A binder for this site on the sulfurtransferase TusA from Moraxellaceae has two kinds of chemistry to satisfy. The largely helical surface sets greasy methionine, phenylalanine and leucine side chains beside lysines and arginines, so covering the nonpolar part means also accommodating the nearby charges.

Target sequence: MSQNTEQADKQTYEQTPNHTLDTKGLICPEPVMLLHKTIRKAAGGECIEVLATDPATTRDIPNFCRHLGHTLSLEQTLEDGSYRYLIIKKN

Starting binder, a nanobody: QVKLEESGGGLVQAGRSLRLSCAASEHLDSMAFFGWFRQAPGKERESVAVIMLDGGFTSYADSVKGRFTISRDNAKKTLYLQMNSLKPEDTAVYYCAALSEDGYDEISWGQGTQVTVSS

Predicted complex (target, then binder):
């Protein structure tokens, strides 16, 4: 079984963002309002990076993705306490 | 660019209700979403309620859930915020905001309407 050669491409699960949306300093629901605008510009399958500081985004962005059918491929808290999300627009 | 004008603010006793209106210069169907925001003296502006007209998604700040309701009337080009069980901490200038679907607009803001809740 030679499945191990495919495991070396670990960067493929974190797609390079096609769009970056910086919402640091903004609060609910403004980050989701701007995310919706950015999503409408994107093509299906494109990756949107969202940067945020509002803890409400940890609830609102996953709910946005689930409601509209997009994939939340990354949700992380950065060392400075801010949040980073990668979202893949549904085809 | 859409123009927004808030109305319906005023002085009201705690526990009572108030309804805010936001008149838009364009049809609501051309907006990606609307929102209500508020700013109390000495504080940063905070979101209160958002409705995404395209997807029907509604989100509320935790502090107003169960008490405030955002709604719209397309024929009147008007967004509403029904505010029930008002508390002194709801005292603020309330702003309407909108984002157009065409993708080139900035968020449009109204001039604000004062809501004051006395105990």
């Amino acid at each position: 079984m030679s499945q191990n050669t495919e495991q070396a491409d670990k960067q493929t699960y974190e797609q390079t963002p096609n769009h970056t949306l910086d919402t640091k300093g903004l609060i609910c629901p403004e980050p989701v309002m701007l995310l919706h605008k950015t999503i409408r510009k994107a093509a299906g399958g494109e990756c949107i990076e969202v940067l945020a500081t509002d803890p409400a985004t940890t609830r609102d962005i996953p709910n946005f993705c689930r409601h509209l059918g997009h994939t939340l491929s990354l949700e992380q808290t950065l060392e400075d306490g801010s949040y980073r999300y990668l979202i893949i627009k549904k085809n | 660019q859409v123009k927004l004008e808030e109305s319906g603010g005023g002085l009201v006793q705690a526990g009572r209700s108030l309804r805010l209106s936001c008149a838009a210069s364009e049809h609501l169907d051309s907006m990606a979403f609307f929102g209500w925001f508020r700013q109390a003296p000495g504080k940063e502006r905070e979101s209160v309620a958002v409705i995404m007209l395209d997807g029907g998604f509604t989100s509320y700040a935790d502090s107003v859930k169960g008490r405030f309701t955002i709604s719209r009337d397309n024929a009147k080009k008007t967004l509403y915020l029904q505010m029930n069980s008002l508390k002194p901490e709801d005292t603020a200038v309330y702003y309407c905001a909108a984002l157009s679907e065409d993708g080139y607009d900035e968020i449009s803001w109204g001039q604000g309407t004062q809501v004051t809740v006395s105990s």

Residues are numbered sequentially along each chain, without an antibody numbering scheme. All structures and effects described here came from computation, and none was measured in the lab. Each design was compared with the parent, the best design up to that point.

## Design 1: F33I and M52I

F33I in CDR1 and M52I in CDR2 were together predicted to strengthen binding greatly. The starting nanobody had no reliable docking position, whereas now Ile33 rested against the target's Met33 and His36, and Ile52 against its His36 and Phe64. Compact, branched hydrocarbons probably suited this patch, though neither mutation was tried alone. This became the parent.

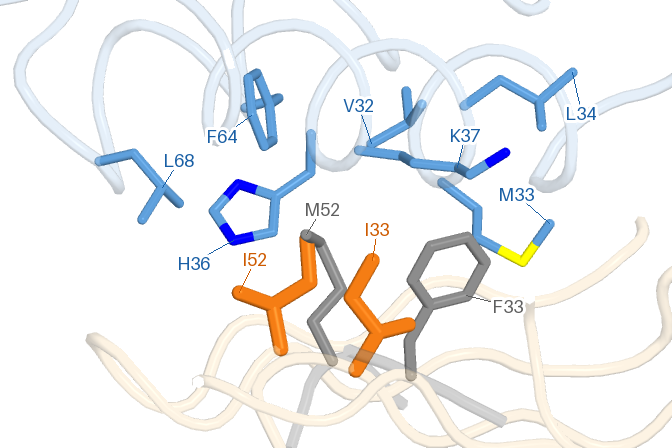
F33I and M52I near target Met33, His36 and Phe64, with old side chains gray, new ones orange and target residues blue. Only one of the repeated predictions is pictured each time, with dashes for its possible hydrogen bonds; the text counts only contacts that most of the models share.

## Design 2: I107L

The CDR3 mutation I107L gave a better predicted binder and was kept. Ile107 had only grazed the target's Met33, while leucine packed against it. Branching one carbon farther from the backbone apparently put its bulk within reach.

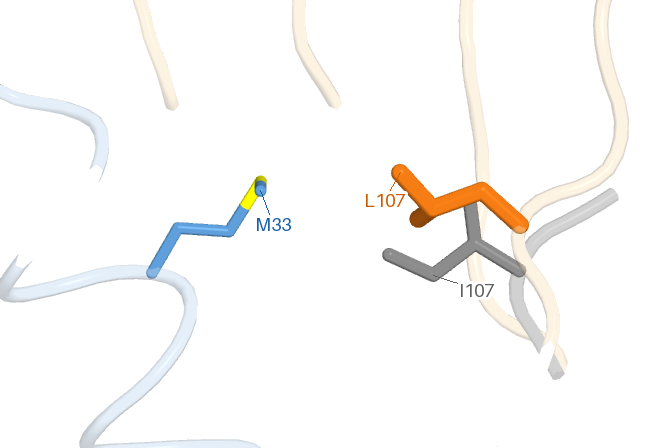
I107L beside target Met33.

## Design 3: I52L

The same swap in CDR2, I52L, was predicted to impair binding, and the parent stayed. Leucine held on to the target's His36 and Phe64 but lost the contact Ile52 made with Leu68. New contacts from the binder's Ile33 and Asp54 did not compensate, suggesting that shape mattered here as well as greasiness.

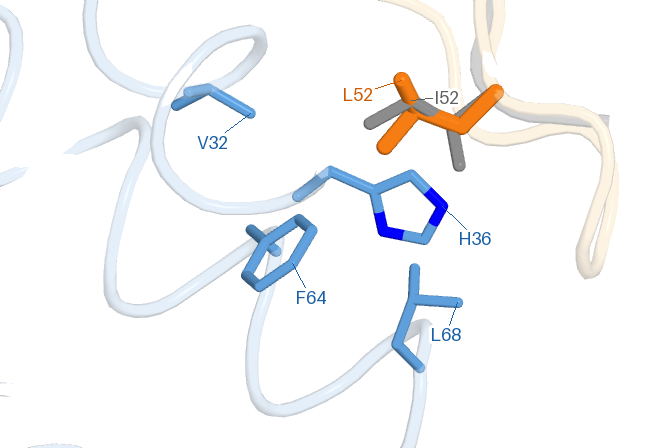
I52L with target His36, Phe64 and Leu68.

## Design 4: I33H, I52Q and S59T

With I33H, I52Q and the CDR2 mutation S59T, the nanobody was expected to be a much weaker binder and was set aside. No dependable pose remained. Polar groups had replaced both isoleucines on the target's nonpolar patch, a likely cause, although Ser59's hydrogen bond to target Asp60 may also have been disturbed.

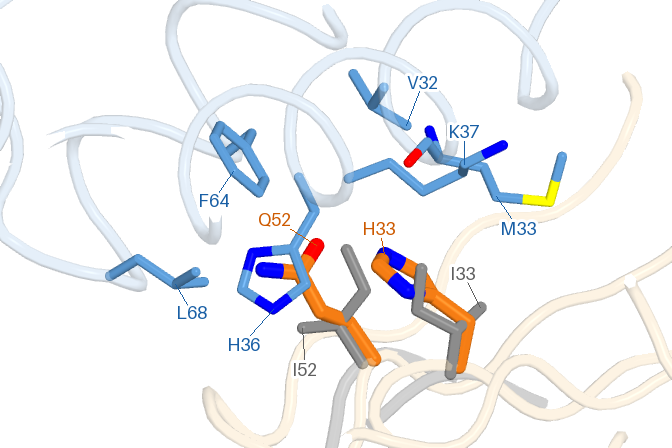
I33H and I52Q overlaid on the parent's pose, near target Met33, His36 and Phe64.

## Design 5: A32R

A32R, in CDR1, was predicted to weaken binding and was dropped. Like alanine, the arginine lay against the target's Arg40, but it brought two positive charges together. The binder's Glu101 also lost its salt bridge to Arg40, so unfavorable electrostatics seemed the likely explanation.

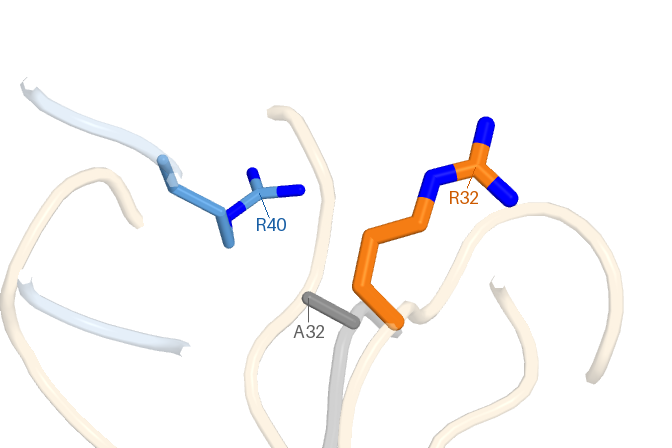
A32R next to target Arg40.

## Design 6: D29E, S30K and D54E

Combining D29E and S30K in CDR1 with D54E in CDR2 was predicted to improve binding, and all three were carried forward. None of the old residues had touched the target consistently, nor did the new ones at 29 and 30. Glu54, one carbon longer than aspartate, packed against target Leu68 and formed a salt bridge with Lys90. That extra reach was a plausible source of the gain, though it was not isolated.

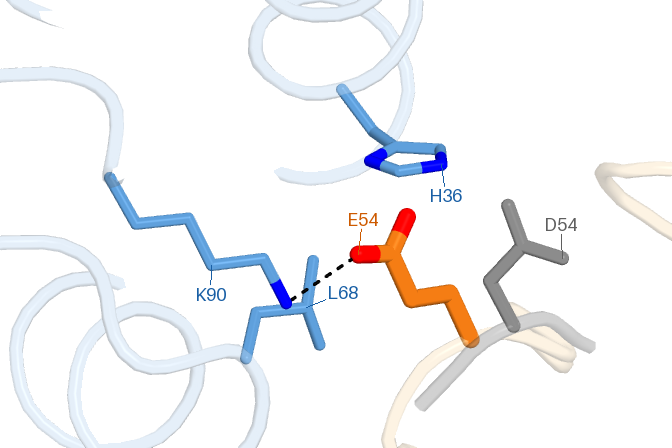
D54E with target His36, Leu68 and Lys90.

## Design 7: I33V, G55V and F57Y

I33V, joined by G55V and F57Y in CDR2, made a poorer predicted binder that was not kept. The shorter Val33 no longer reached the target's His36. Val55 settled against Leu68, as did Tyr57, but the tyrosine gave up Phe57's contacts with Val32 and Asn63. The binder also lost Glu54's salt bridge and Ser100's hydrogen bond, leaving several possible causes.

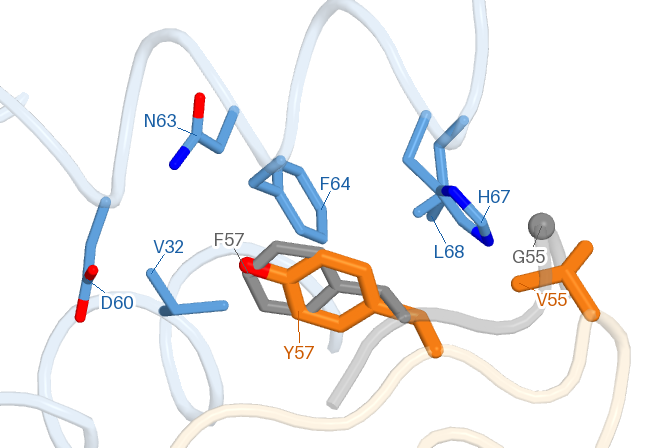
F57Y and G55V near target Asn63, Phe64, His67 and Leu68.

## Design 8: A32V and F57L

The pair A32V and F57L was predicted to bind far worse and was discarded. The nanobody shifted, taking residue 32 from the target's Arg40 to His36 and Phe64. Phe57 had spanned target Val32, Asn63, Phe64 and His67, of which leucine retained only Asn63. The broad ring may have helped anchor the pose.

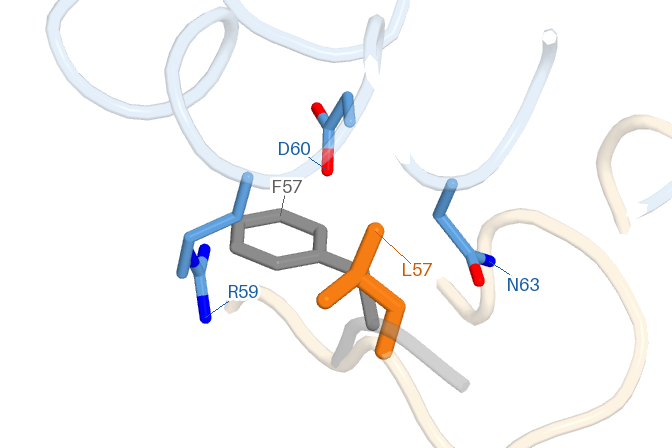
F57L near target Arg59, Asp60 and Asn63, with the parent overlaid on the new pose.

## Design 9: I33V and S100G

A weaker binder was expected from I33V with the CDR3 mutation S100G, so the parent stood. Gly100 preserved the hydrogen bond to target Arg40, which ran through the backbone. Val33 again touched Met33 but missed His36, hinting that isoleucine's extra carbon was useful, although glycine could also have loosened the loop.

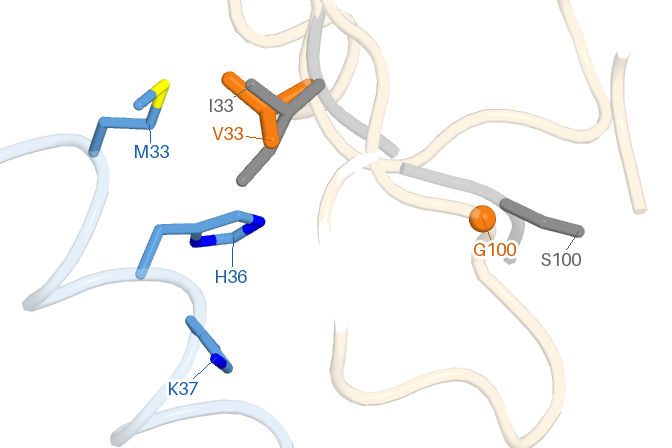
I33V and S100G, with target Met33, His36 and Lys37.

## Design 10: V50S and G56K

Two CDR2 mutations, V50S and G56K, were predicted to impair binding severely and were rejected. Val50 had covered the target's Pro29 and Met33, and Gly56 had brushed His67, but the variant found no convincing pose. Either the loss of nonpolar surface or the arrival of a long, charged side chain could have been responsible.

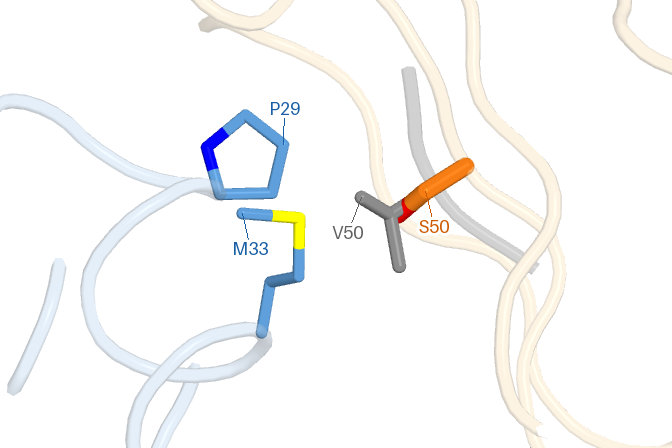
V50S overlaid on the parent's pose, beside target Pro29 and Met33.

## Design 11: I52F, E54N and G56N

I52F, E54N and G56N produced a much poorer predicted binder, leaving the parent in place. The pose moved, and Phe52 met the target's Pro29, Val32 and Asp60 instead of His36, Phe64 and Leu68, perhaps because the ring did not fit isoleucine's space. Neutral Asn54 lay on His36 with no bridge to Lys90, while Asn56, like glycine, only skimmed His67.

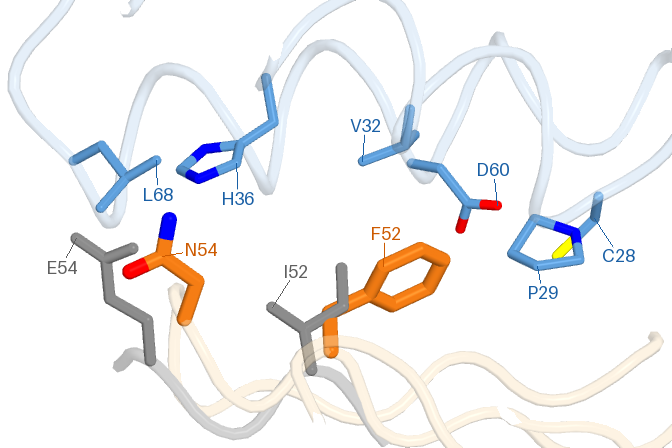
I52F and E54N near target Pro29, Val32, His36 and Asp60, with the parent overlaid on the new pose.

## Design 12: L99Y, E101D and D105Q

In CDR3, L99Y, E101D and D105Q were predicted to weaken binding and were not retained. Tyr99 kept leucine's contact with target Lys37 but not with Arg40. Asp101 maintained the salt bridge to Arg40 but lost the backbone hydrogen bond. Uncharged Gln105 gave up both the salt bridge to Lys41 and the hydrogen bond to Lys37. The loop seemed a looser match for this basic stretch.

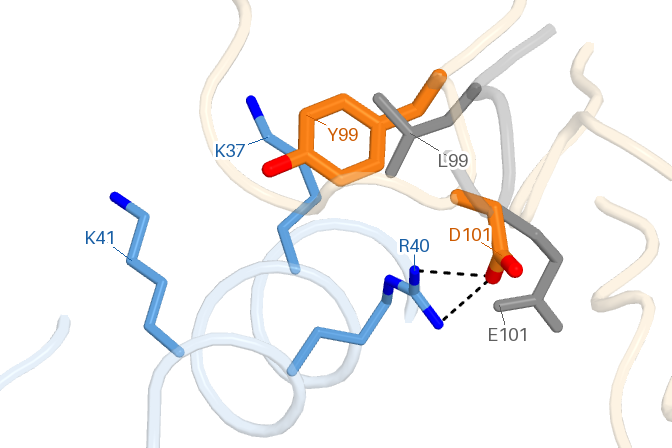
L99Y and E101D with target Lys37, Arg40 and Lys41.

## Design 13: V50I, F57L and S100N

Binding was predicted to weaken sharply with V50I, F57L and S100N, and the parent was unchanged. Ile50 added a contact with target Val32, but Leu57 touched only Phe64 and His67, and Asn100 lost the hydrogen bond to Arg40. The binder's Ser59 also let go of Asp60. Both F57L designs fared badly, casting suspicion on the missing ring without proving the case.

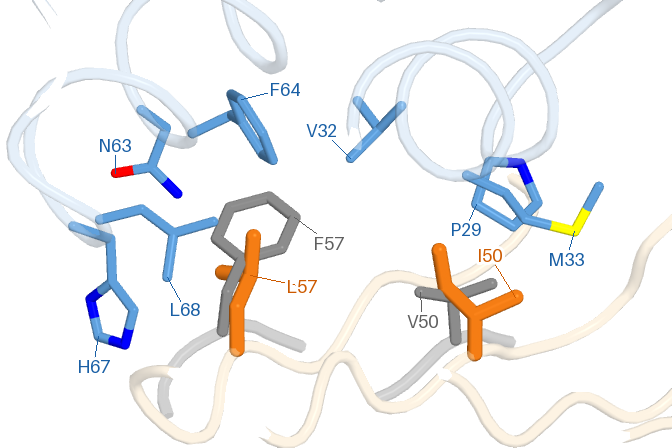
F57L and V50I near target Pro29, Val32, Met33, Phe64 and His67.

## Design 14: F57S, S59Y and D105S

The variant carrying F57S, S59Y and D105S was expected to be a far weaker binder and went no further. It could not be placed reliably on the target. The mutations removed the aromatic ring at 57, put bulk where serine had bonded to target Asp60, and erased the charge paired with Lys41, so no single one could be blamed.

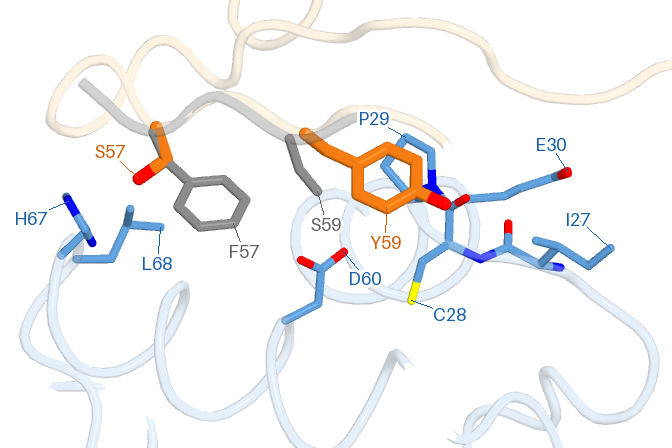
F57S and S59Y overlaid on the parent's pose, near target Pro29, Asp60 and His67.

## Design 15: L53V, G56D and G103D

L53V and G56D in CDR2, with G103D in CDR3, were predicted to strengthen binding, making this the new parent. Neither Val53 nor Asp56 made lasting contact. Gly103 had scarcely met the target's Arg40, whereas Asp103 formed a backbone hydrogen bond to it, and the binder's Tyr104 came to rest on Arg40 and Lys41. A better seated, more acidic loop may have outweighed the contacts lost by binder Phe57, Ser59 and Ser100.

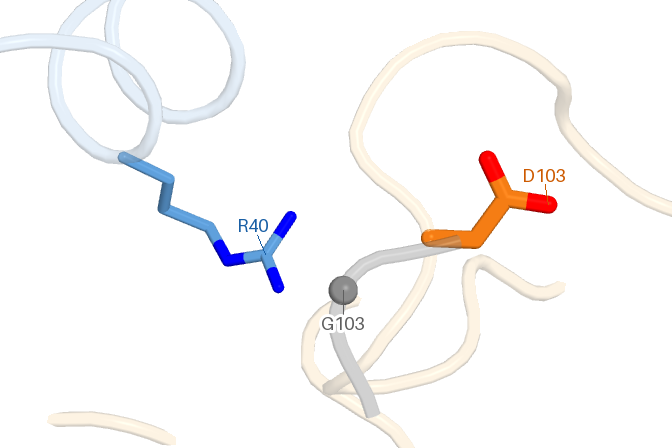
G103D beside target Arg40.

## Design 16: A32Y and L99I

A32Y with L99I left predicted binding about the same, so the parent was retained. Tyr32 added target His36 to alanine's contact with Arg40, and Ile99 sat on Lys37 as leucine had. The binder's Glu101 regained a salt bridge and Ser59 a hydrogen bond, but two backbone hydrogen bonds and Tyr104's packing on Arg40 disappeared. Gains and losses apparently balanced.

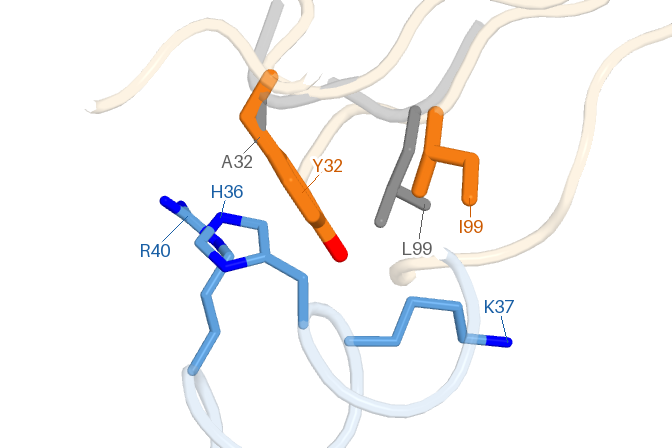
A32Y and L99I with target His36, Lys37 and Arg40.

## What the target wants

Design 15 was the best overall, with a confidently modelled interface and far stronger predicted binding than the start.

Final sequence: QVKLEESGGGLVQAGRSLRLSCAASEHLEKMAIFGWFRQAPGKERESVAVIIVEGDFTSYADSVKGRFTISRDNAKKTLYLQMNSLKPEDTAVYYCAALSEDDYDELSWGQGTQVTVSS

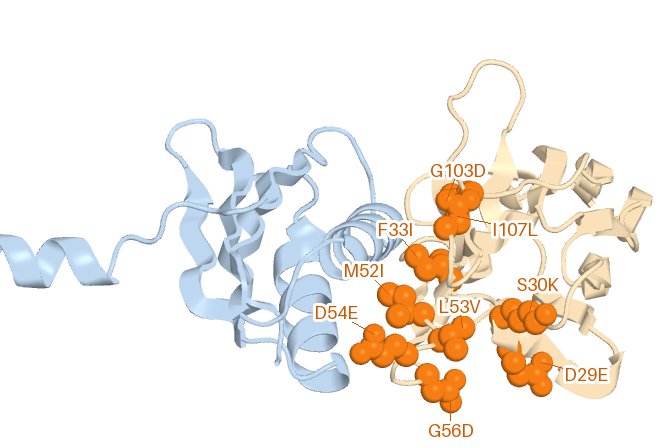
The final complex, with the target pale blue, the binder pale orange and side chains that differ from the start as orange spheres.

The predictions favored a closely fitted nonpolar center. The binder's Ile33, Val50, Leu107 and framework Phe37 surrounded target Met33, Ile52 lay on His36 and Phe64, and the ring of Phe57 covered Asn63, Phe64, His67 and Leu68. Branching mattered, with isoleucine preferred at 52 and leucine at 107.

Around that center, they favored acidic partners for the target's positive charges: Glu54 for Lys90, Asp105 for Lys41 and framework Asp62 for Arg59. The binder's Glu101 and Asp103 made backbone hydrogen bonds with Arg40, while Leu99 and Tyr104 packed along the basic side chains and Ser47 bonded to the target's backbone at Ile27 and Glu30.

The clearest thing to avoid was a positive charge at binder position 32, next to Arg40. Designs that made the center polar, shortened Ile33, replaced Phe57 or neutralized Glu54 or Asp105 were also predicted to bind worse, though those mutations always came with others.